Antibody Fv designs against a Eubacteriales winged helix-turn-helix protein

The starting design is an antibody Fv that sits across the loops, strands and helices of a winged helix-turn-helix domain-containing protein from Eubacteriales. All structures and binding effects described here are computed, not measured.

Target: MLNNNDYIILSSVRDKDNNLGLCKARGMTIDSLVDKSKLSTSTVRRSIKKLLDREFIDYGVRQINKNTFYVTEKGLMELKSVSKIIKIKGDNL

Starting design: VH: QVKLVQSGAEVKKPGASVKVSCKASGYTFTDYNMAWVRQAPGQGLEWIGEIAPENGATNYAQKFQGRATMTADTSTSTVYMELSSLRSEDTAVYYCARLGAGKSPPWVWGQGTTVTVSS VL: DIQMTQSPSSLSASVGDRVTITCQASQDVWIYLNWYQQKPGKAPKLLIYYTNKLQSGVPSRFSGSGSGTDYTFTISSLQPEDIATYYCQQFDDSPITFGGGTKVEIK

A model of the two together, with the target as the first chain:
């Protein structure tokens, strides 16, 4: 099951401002995910494994010799679905 | 099917240069990076460098910095690796390899190109 | 550079034996670790990618495990066609580096 940190990481894989994480060619690095999410490296790594297994993210092209990830269409749909459920149930954040 | 076909064997004298080609097919050429790896006779595998065909960005192992030059020609889906100032220690089989990404995570290797440097 | 220390450098085993090869990385390489089989005159053949993922068409007797700096490759029941040299490879950081190889023979 995905927890709150997993959804924070899934949301953080994309970076609209820098055009990262939205497609295979422009993925996000683990270092950038740690910086963006404010979570520990070990937490980010654990979440990435779960998200890969569910195909919500996938492996991107290496950038400046760093491995990357991007959010899949399935992952975007999951974020949209969870956001609606939380709002309907009245849960904050 | 993803396929990498390399140019034929080369025999060179010390001090010369060699340029090996790697023609890719079966995938979108600019969607994946390409690496070069060599193997001297009876020895292990040694990474030379990596090129991103999308924008031509390269990175070389320190040992090859200044001697290796990699380029990509997107019109022919071909990557080139040129090694200058050849020495007998450069005698090896040179492989290109497409790095994995997305739905094709495994690396795919070319057949190898034998380069022999002898006086 | 990330050094990959592979052990043993060679081994000889009987058909049906369990074979274990190890690689130790000089720093944490997480999931970014592949295993290859290479036969004389051939390009390396990918067997295991991302530490423990079995490549399509590779027999299930091959497996990989590990984390951090310590990684293990296993052939659960050695077969005559498994005579080859095996390499680990990290691709966490550049330069990409390989283990020194393990030559596997049938006695």
């Amino acid at each position: 099951m995905l927890n709150n940190n997993d959804y924070i990481i899934l949301s953080s894989v994309r970076d609209k401002d820098n055009n990262l994480g939205l497609c295979k060619a422009r993925g996000m690095t683990i270092d950038s995910l740690v910086d963006k999410s404010k979570l520990s490296t070990s937490t980010v790594r654990r979440s990435i494994k779960k998200l890969l297994d569910r195909e919500f993210i996938d492996y991107g092209v290496r950038q400046i010799n760093k491995n990357t990830f991007y959010v899949t269409e399935k992952g975007l749909m999951e974020l949209k679905s969870v956001s609606k459920i939380i709002k309907i149930k009245g849960d904050n954040l | 099917q993803v396929k990498l076909v390399q140019s034929g064997a080369e025999v060179k004298k010390p001090g010369a240069s060699v340029k090996v080609s790697c023609k890719a097919s079966g995938y979108t050429f600019t969607d994946y990076n390409m690496a070069w790896v060599r193997q001297a006779p009876g020895q292990g595998l040694e990474w030379i460098g990596e090129i991103a065909p999308e924008n031509g960005a390269t990175n070389y192992a320190q040992k090859f910095q200044g001697r290796a030059t990699m380029t990509a020609d997107t019109s022919t889906s071909t990557v080139y690796m040129e090694l200058s100032s050849l020495r007998s220690e450069d005698t090896a089989v040179y492989y290109c390899a497409r790095l994995g990404a997305g739905k094709s995570p495994p690396w795919v290797w070319g057949q190898g190109t034998t380069v022999t440097v002898s006086s | 550079d990330i050094q990959m220390t592979q052990s043993p450098s060679s081994l000889s085993a009987s058909v049906g034996d369990r074979v274990t090869i190890t690689c130790q990385a000089s720093q944490d390489v997480w999931i970014y670790l592949n295993w290859y089989q290479q036969k004389p005159g051939k390009a390396p053949k990918l067997l295991i990618y991302y530490t423990n993922k079995l490549q399509s068409g590779v027999p299930s007797r091959f497996s990989g495990s590990g984390s951090g700096t310590d990684y293990t490759f296993t052939i659960s029941s050695l077969q005559p066609e498994d005579i080859a040299t095996y390499y680990c490879q990290q691709f966490d950081d550049s330069p990409i580096t390989f283990g020194g190889g393990t030559k596997v023979e049938i006695k």

Numbering is sequential along each chain. Binder residues are marked VH or VL, and unmarked residues are the target's. VL Trp30 rests against Ile30, Arg45, Ile48, Lys49 and Phe69. VH Asn33, VH Glu50 and VL Phe91 converge on the loop residue Arg62, while VH Gly102 pairs backbone to backbone with the strand residue Tyr59.

Trial 1 makes VH N33Q, VL Y32F and VL N52D. Compared with the start, this binder shows a predicted gain in affinity. VH Gln33 keeps the hydrogen bond to the Arg62 backbone, adds one to the Gln63 backbone and lies against Arg62 and Ile64. VL Phe32, lacking the hydroxyl, touches Phe69 as well as Asn67, and VL Asp52 grazes Lys49. VL Ile31 gains contact with Tyr59, while VH Asp31 loses its salt bridge to Lys24. All three mutations carry forward.

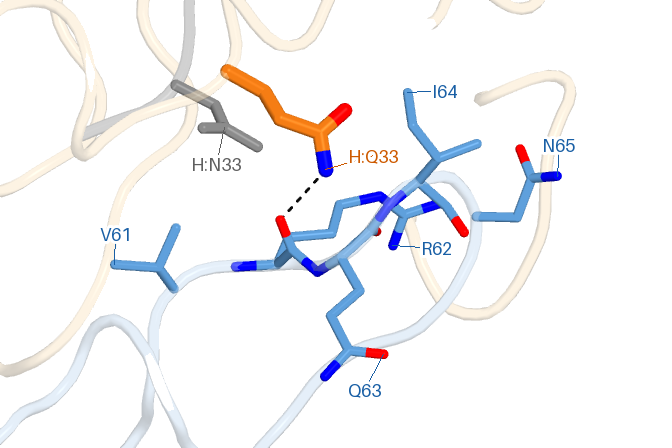
VH N33Q near target Arg62, Gln63 and Ile64, with the old side chain gray, the new one orange and target residues blue. Throughout, dashed lines are the polar contacts of just the one model drawn; the text counts only contacts that most of the models share.

Trial 2 combines VH Q33N and VH A57Y. By prediction, this variant binds more tightly than the best design so far. Restored VH Asn33 keeps only the Arg62 backbone bond, and VH Tyr57 touches Ile64 less than alanine did. These contacts do not explain the gain. Both mutations are kept.

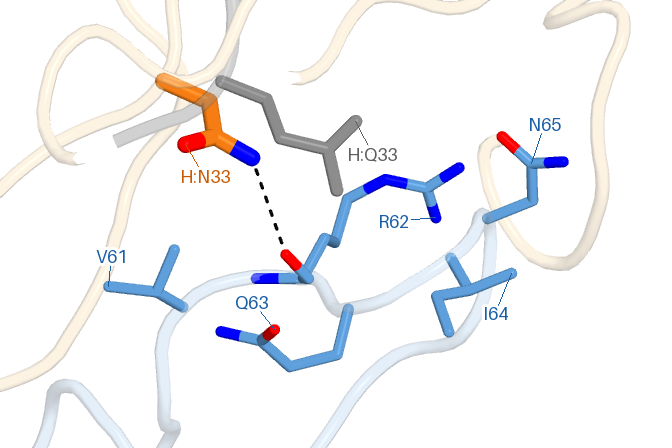
VH Q33N near target Arg62, Gln63 and Ile64.

Trial 3 makes VH Y32F, VH S104G and VL F91H, with essentially no predicted effect. VH Phe32 cannot form tyrosine's hydrogen bond to Lys24, and VL Phe32 loses Phe69, but polar VL His91 adds a hydrogen bond to Asn67. VH position 104 has no lasting contact either way. Gains and losses may cancel, and nothing is kept.

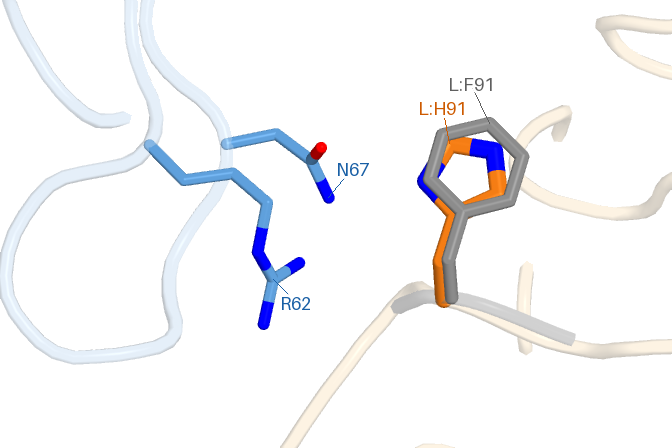
VL F91H beside target Arg62 and Asn67.

Trial 4 pairs VH N33H with VL S94R. The modelled mutant looks like a large step backward, and it cannot be placed reliably on the target. VL Ser94 had hydrogen-bonded to Arg62 and Asn65, so an arginine there may crowd the loop and repel Arg62. VH His33 may also miss asparagine's backbone bond.

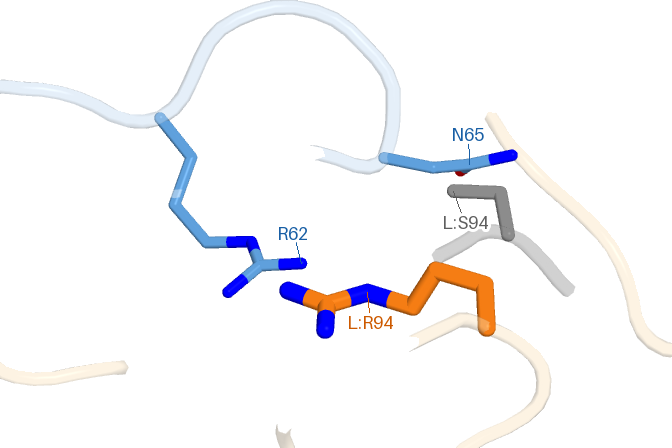
VL S94R beside target Arg62 and Asn65.

Trial 5 makes VH N33Y and VH G102L. Against the best design so far, this binder shows a large predicted loss of affinity, with no dependable binding mode. Both original residues bond to target backbone, at Arg62 and Tyr59 respectively, and bulkier replacements may prevent that close approach.

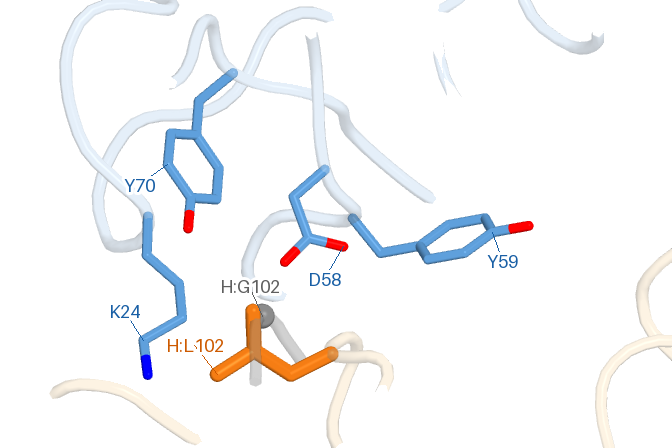
VH G102L near target Asp58, Tyr59 and Tyr70.

Trial 6 combines VL F91N, VL S94H and VL I96Y. This variant is expected to bind far less tightly, and its position is uncertain. All three sites border Arg62, so reshaping them together may spoil the fit around that loop.

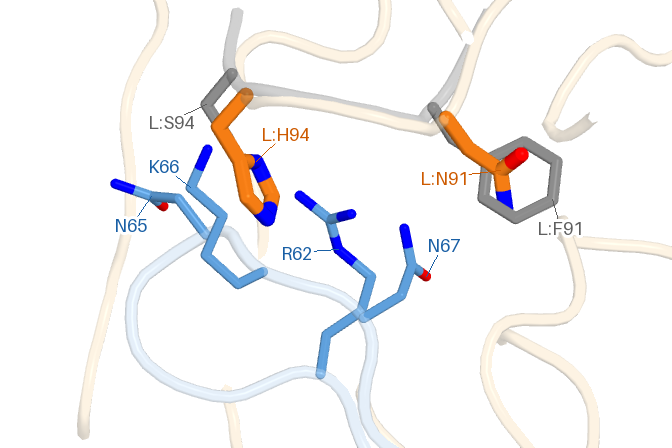
VL S94H and VL F91N, overlaid on the earlier pose, near target Arg62, Asn65 and Asn67.

Trial 7 makes VH G100T, VL W30N and VL I96Y, a set computed to be strongly unfavorable. No trustworthy complex emerges. Asparagine cannot cover the broad, mostly helical patch under VL Trp30, which is a plausible cause, although added bulk near Gly60 and Arg62 may contribute.

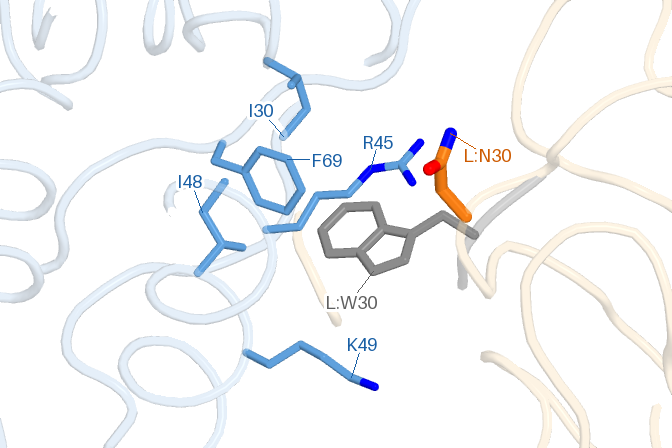
VL W30N, overlaid on the earlier pose, among target Ile30, Arg45, Ile48, Lys49 and Phe69.

Trial 8 introduces VL D28G, VL F32L and VL S94R. In the prediction, this mutant looks like a major setback, and its contacts are unresolved. It removes the acid paired with Arg45 and the ring against Asn67 and Phe69, and again puts positive charge near Arg62.

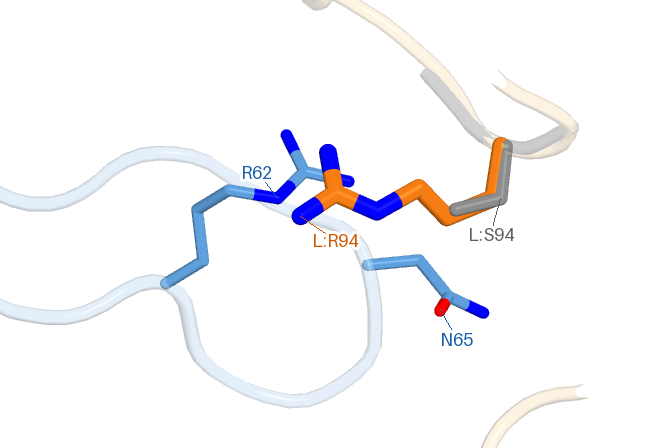
VL S94R, overlaid on the earlier pose, beside target Arg62 and Asn65.

Trial 9 makes VH S104G, VH P106Y and VL F91H. Compared with the best design so far, this binder gains predicted affinity. VH Tyr106 lies against Tyr59, where proline made no lasting contact, and VL His91 adds its Asn67 hydrogen bond. VH Gly104 stays clear of the target, while VH Tyr32 settles against Lys24 and VH Ala101 against Gly60. Trial 3 shared two of these mutations, so the new aromatic contact, the retention of VH Tyr32, or both probably make the difference. All three carry forward.

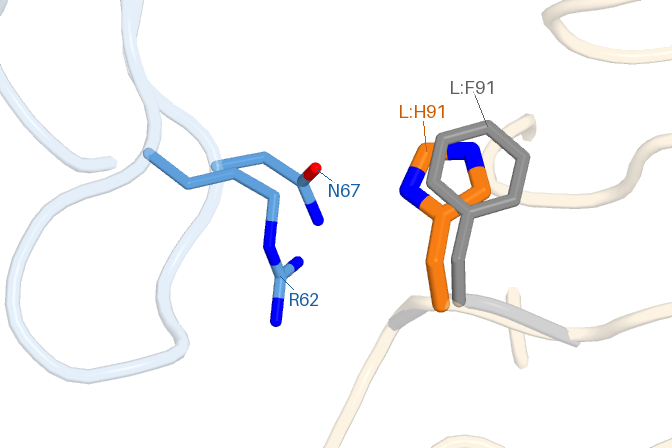
VL F91H beside target Arg62 and Asn67.

Trial 10 combines VH A101Y, VL F32Y and VL H91F. This variant is predicted to bind much less tightly and has no reliable placement. Both VL mutations restore starting residues, so suspicion falls on VH Tyr101, which may not fit where alanine met Gly60 and Val61.

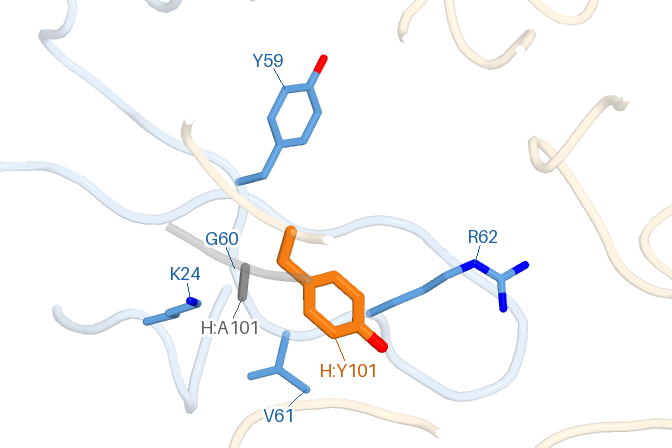
VH A101Y near target Lys24, Gly60 and Val61.

Trial 11 makes VH N33Y, VH Y106M and VL H91Y, with a strongly unfavorable computed effect. The binding mode is unclear. The larger tyrosines may disrupt hydrogen bonds to Arg62 and Asn67, while methionine gives up the ring against Tyr59.

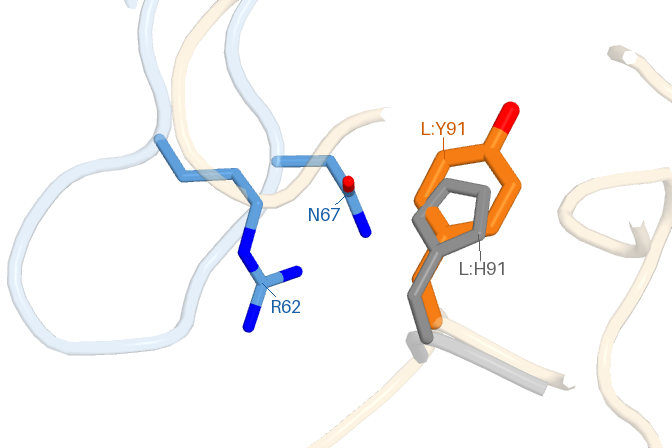
VL H91Y, overlaid on the earlier pose, beside target Arg62 and Asn67.

Trial 12 introduces VH G102P, VL I31F and VL F32N. As modelled, the mutant looks like a long step backward, without a credible complex. Proline lacks an amide hydrogen and restricts the backbone, which could break the pairing with Tyr59. The aromatic partner of Phe69 at VL position 32 also disappears.

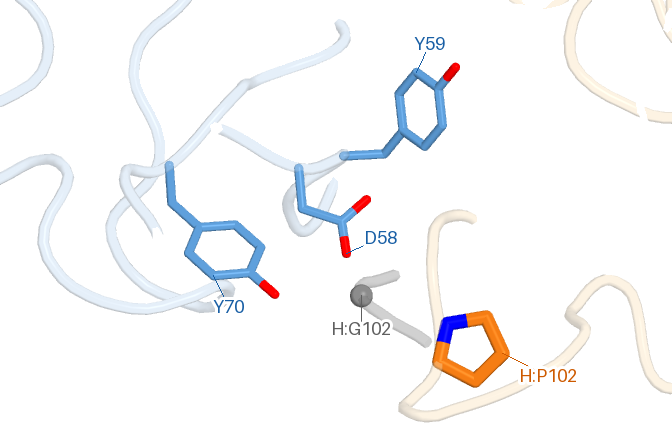
VH G102P, overlaid on the earlier pose, near target Asp58, Tyr59 and Tyr70.

Trial 13 makes VH D31G, VL F32K and VL D93W. This binder shows a large predicted loss of affinity and cannot be positioned with confidence. In the best design so far, VH Asp31 again pairs with Lys24, and VL Asp93 pairs with Lys66. Removing both acids and adding a lysine probably suits this basic surface poorly.

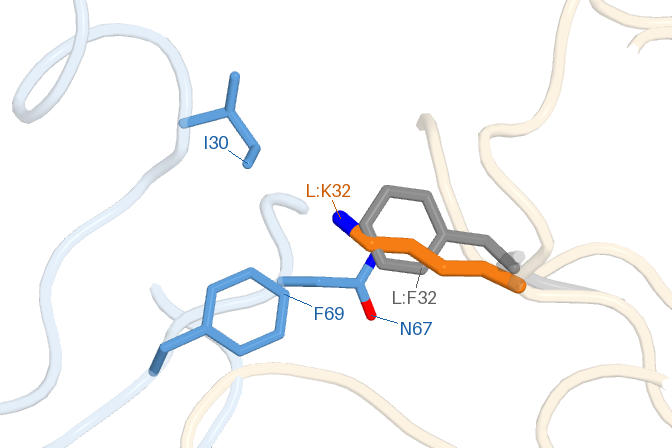
VL F32K, overlaid on the earlier pose, near target Ile30, Asn67 and Phe69.

Trial 14 pairs VH N33S with VL I31L. The variant is expected to bind far less tightly, and its placement is unreliable. Serine may be too short to reach the Arg62 backbone, but VL Ile31 only brushed the target, so the contacts hardly explain so large a loss.

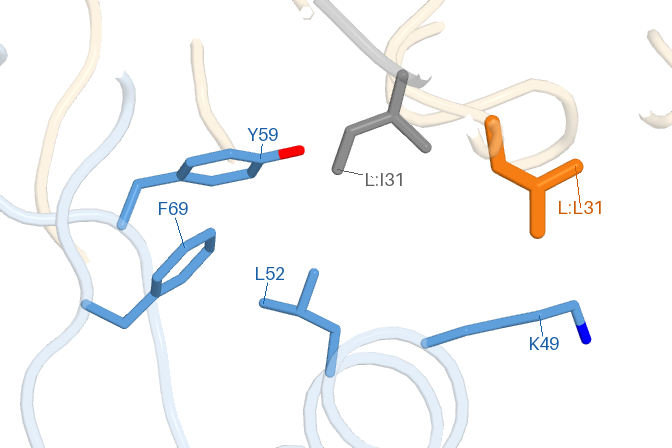
VL I31L near target Lys49, Leu52, Tyr59 and Phe69.

Trial 15 combines VH D31T, VH E50D and VL D93M, which are predicted to be highly unfavorable together. The salt bridges to Lys24, Arg62 and Lys66 all vanish, as does the bond from VH Asn33 to Arg62. VH Asp50 retains the charge yet loses contact, suggesting that glutamate's reach matters.

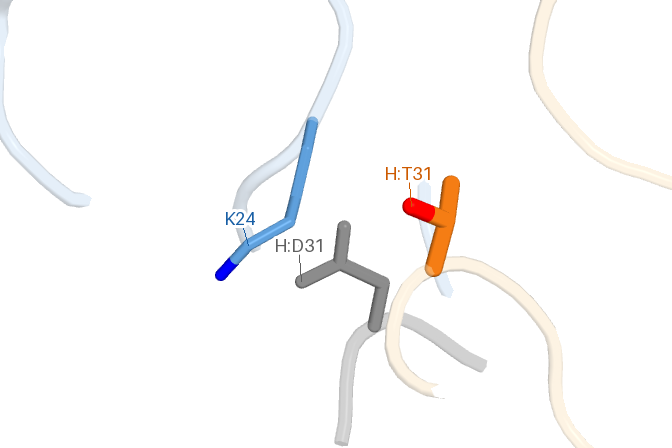
VH D31T beside target Lys24.

Trial 16 makes VH N33G, VH A101P and VL Y50Q. The modelled mutant looks like a step backward. VH Gly33 loses the Arg62 bond, VH Pro101 leaves Gly60 and Val61, and VL Gln50 only skims Tyr59. VH Gly102 switches its hydrogen bond from Tyr59 to Asp58, and the Lys24 salt bridge breaks. New VL contacts with Lys49 and Ile30 apparently do not compensate.

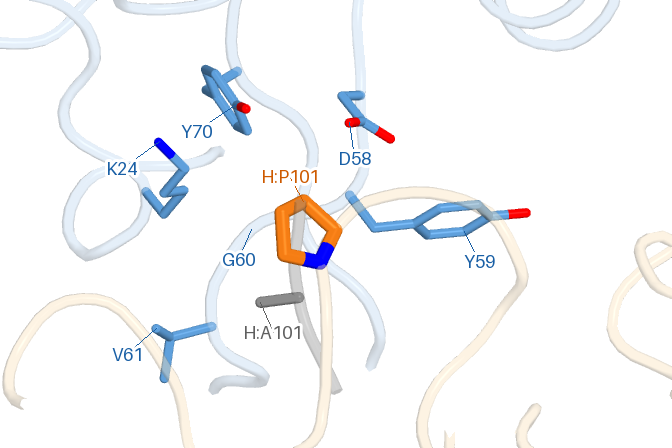
VH A101P near target Lys24, Asp58, Gly60 and Val61.

Trial 17 introduces VH G100L, VL F32H and VL I96Y. Relative to the best design so far, predicted affinity falls steeply, and no dependable complex forms in the model. Larger residues may crowd Gly60 and Arg62, while histidine offers Phe69 a more polar partner.

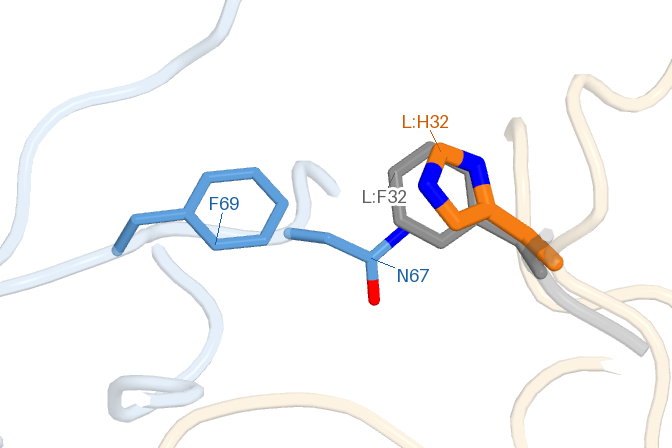
VL F32H, overlaid on the earlier pose, beside target Asn67 and Phe69.

Trial 18 makes VH Y32R, VH E50Q and VL F32R. This variant is predicted to bind far less tightly, with its orientation unresolved. Glutamine cannot form the Arg62 salt bridge, and the arginines replace aromatic contacts with charge that the basic target may repel.

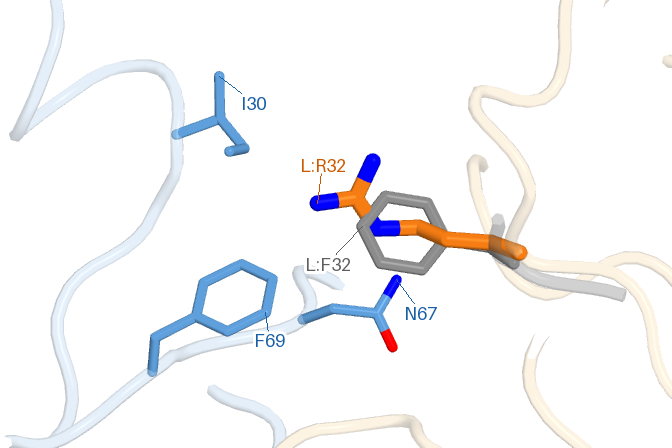
VL F32R, overlaid on the earlier pose, near target Ile30, Asn67 and Phe69.

The best design overall comes from trial 9 and is predicted to bind far better than the start. It carries VH A57Y, VH S104G, VH P106Y, VL Y32F, VL N52D and VL F91H.

Final design: VH: QVKLVQSGAEVKKPGASVKVSCKASGYTFTDYNMAWVRQAPGQGLEWIGEIAPENGYTNYAQKFQGRATMTADTSTSTVYMELSSLRSEDTAVYYCARLGAGKGPYWVWGQGTTVTVSS VL: DIQMTQSPSSLSASVGDRVTITCQASQDVWIFLNWYQQKPGKAPKLLIYYTDKLQSGVPSRFSGSGSGTDYTFTISSLQPEDIATYYCQQHDDSPITFGGGTKVEIK

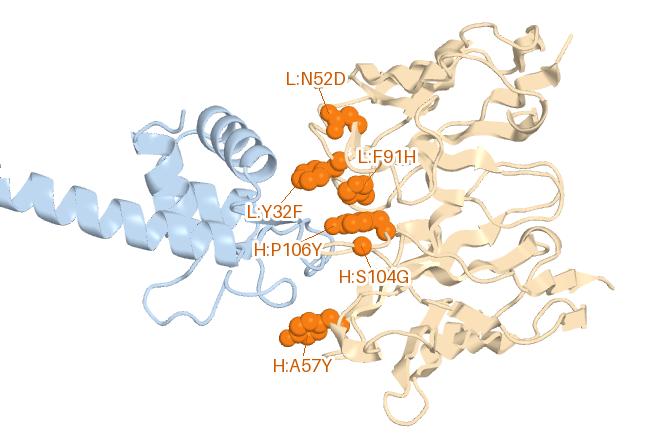
The final complex, with the target pale blue, the binder pale orange and side chains that differ from the start as orange spheres.

The predictions favor acids facing the target's basic residues: VH Asp31 at Lys24, VH Glu50 at Arg62, VH Glu54 at Arg26, VL Asp28 at Arg45 and VL Asp93 at Lys66. They favor aromatic cover from VL Trp30 on the helical patch, VL Phe32 at Phe69, and VL Tyr50 and VH Tyr106 at Tyr59. The loop from Arg62 to Asn67 suits hydrogen-bonding partners such as VH Asn33, VH Asn59, VL His91 and VL Ser94, while Tyr59 to Val61 suits small VH Ala101 and VH Gly102.

They disfavor stripping away the acids, adding positive charge, removing the aromatic cover, and putting bulk or proline at VH 100 to 102 or bulk at VL 94 and 96. Because every trial changes several residues, each single-position preference remains an inference.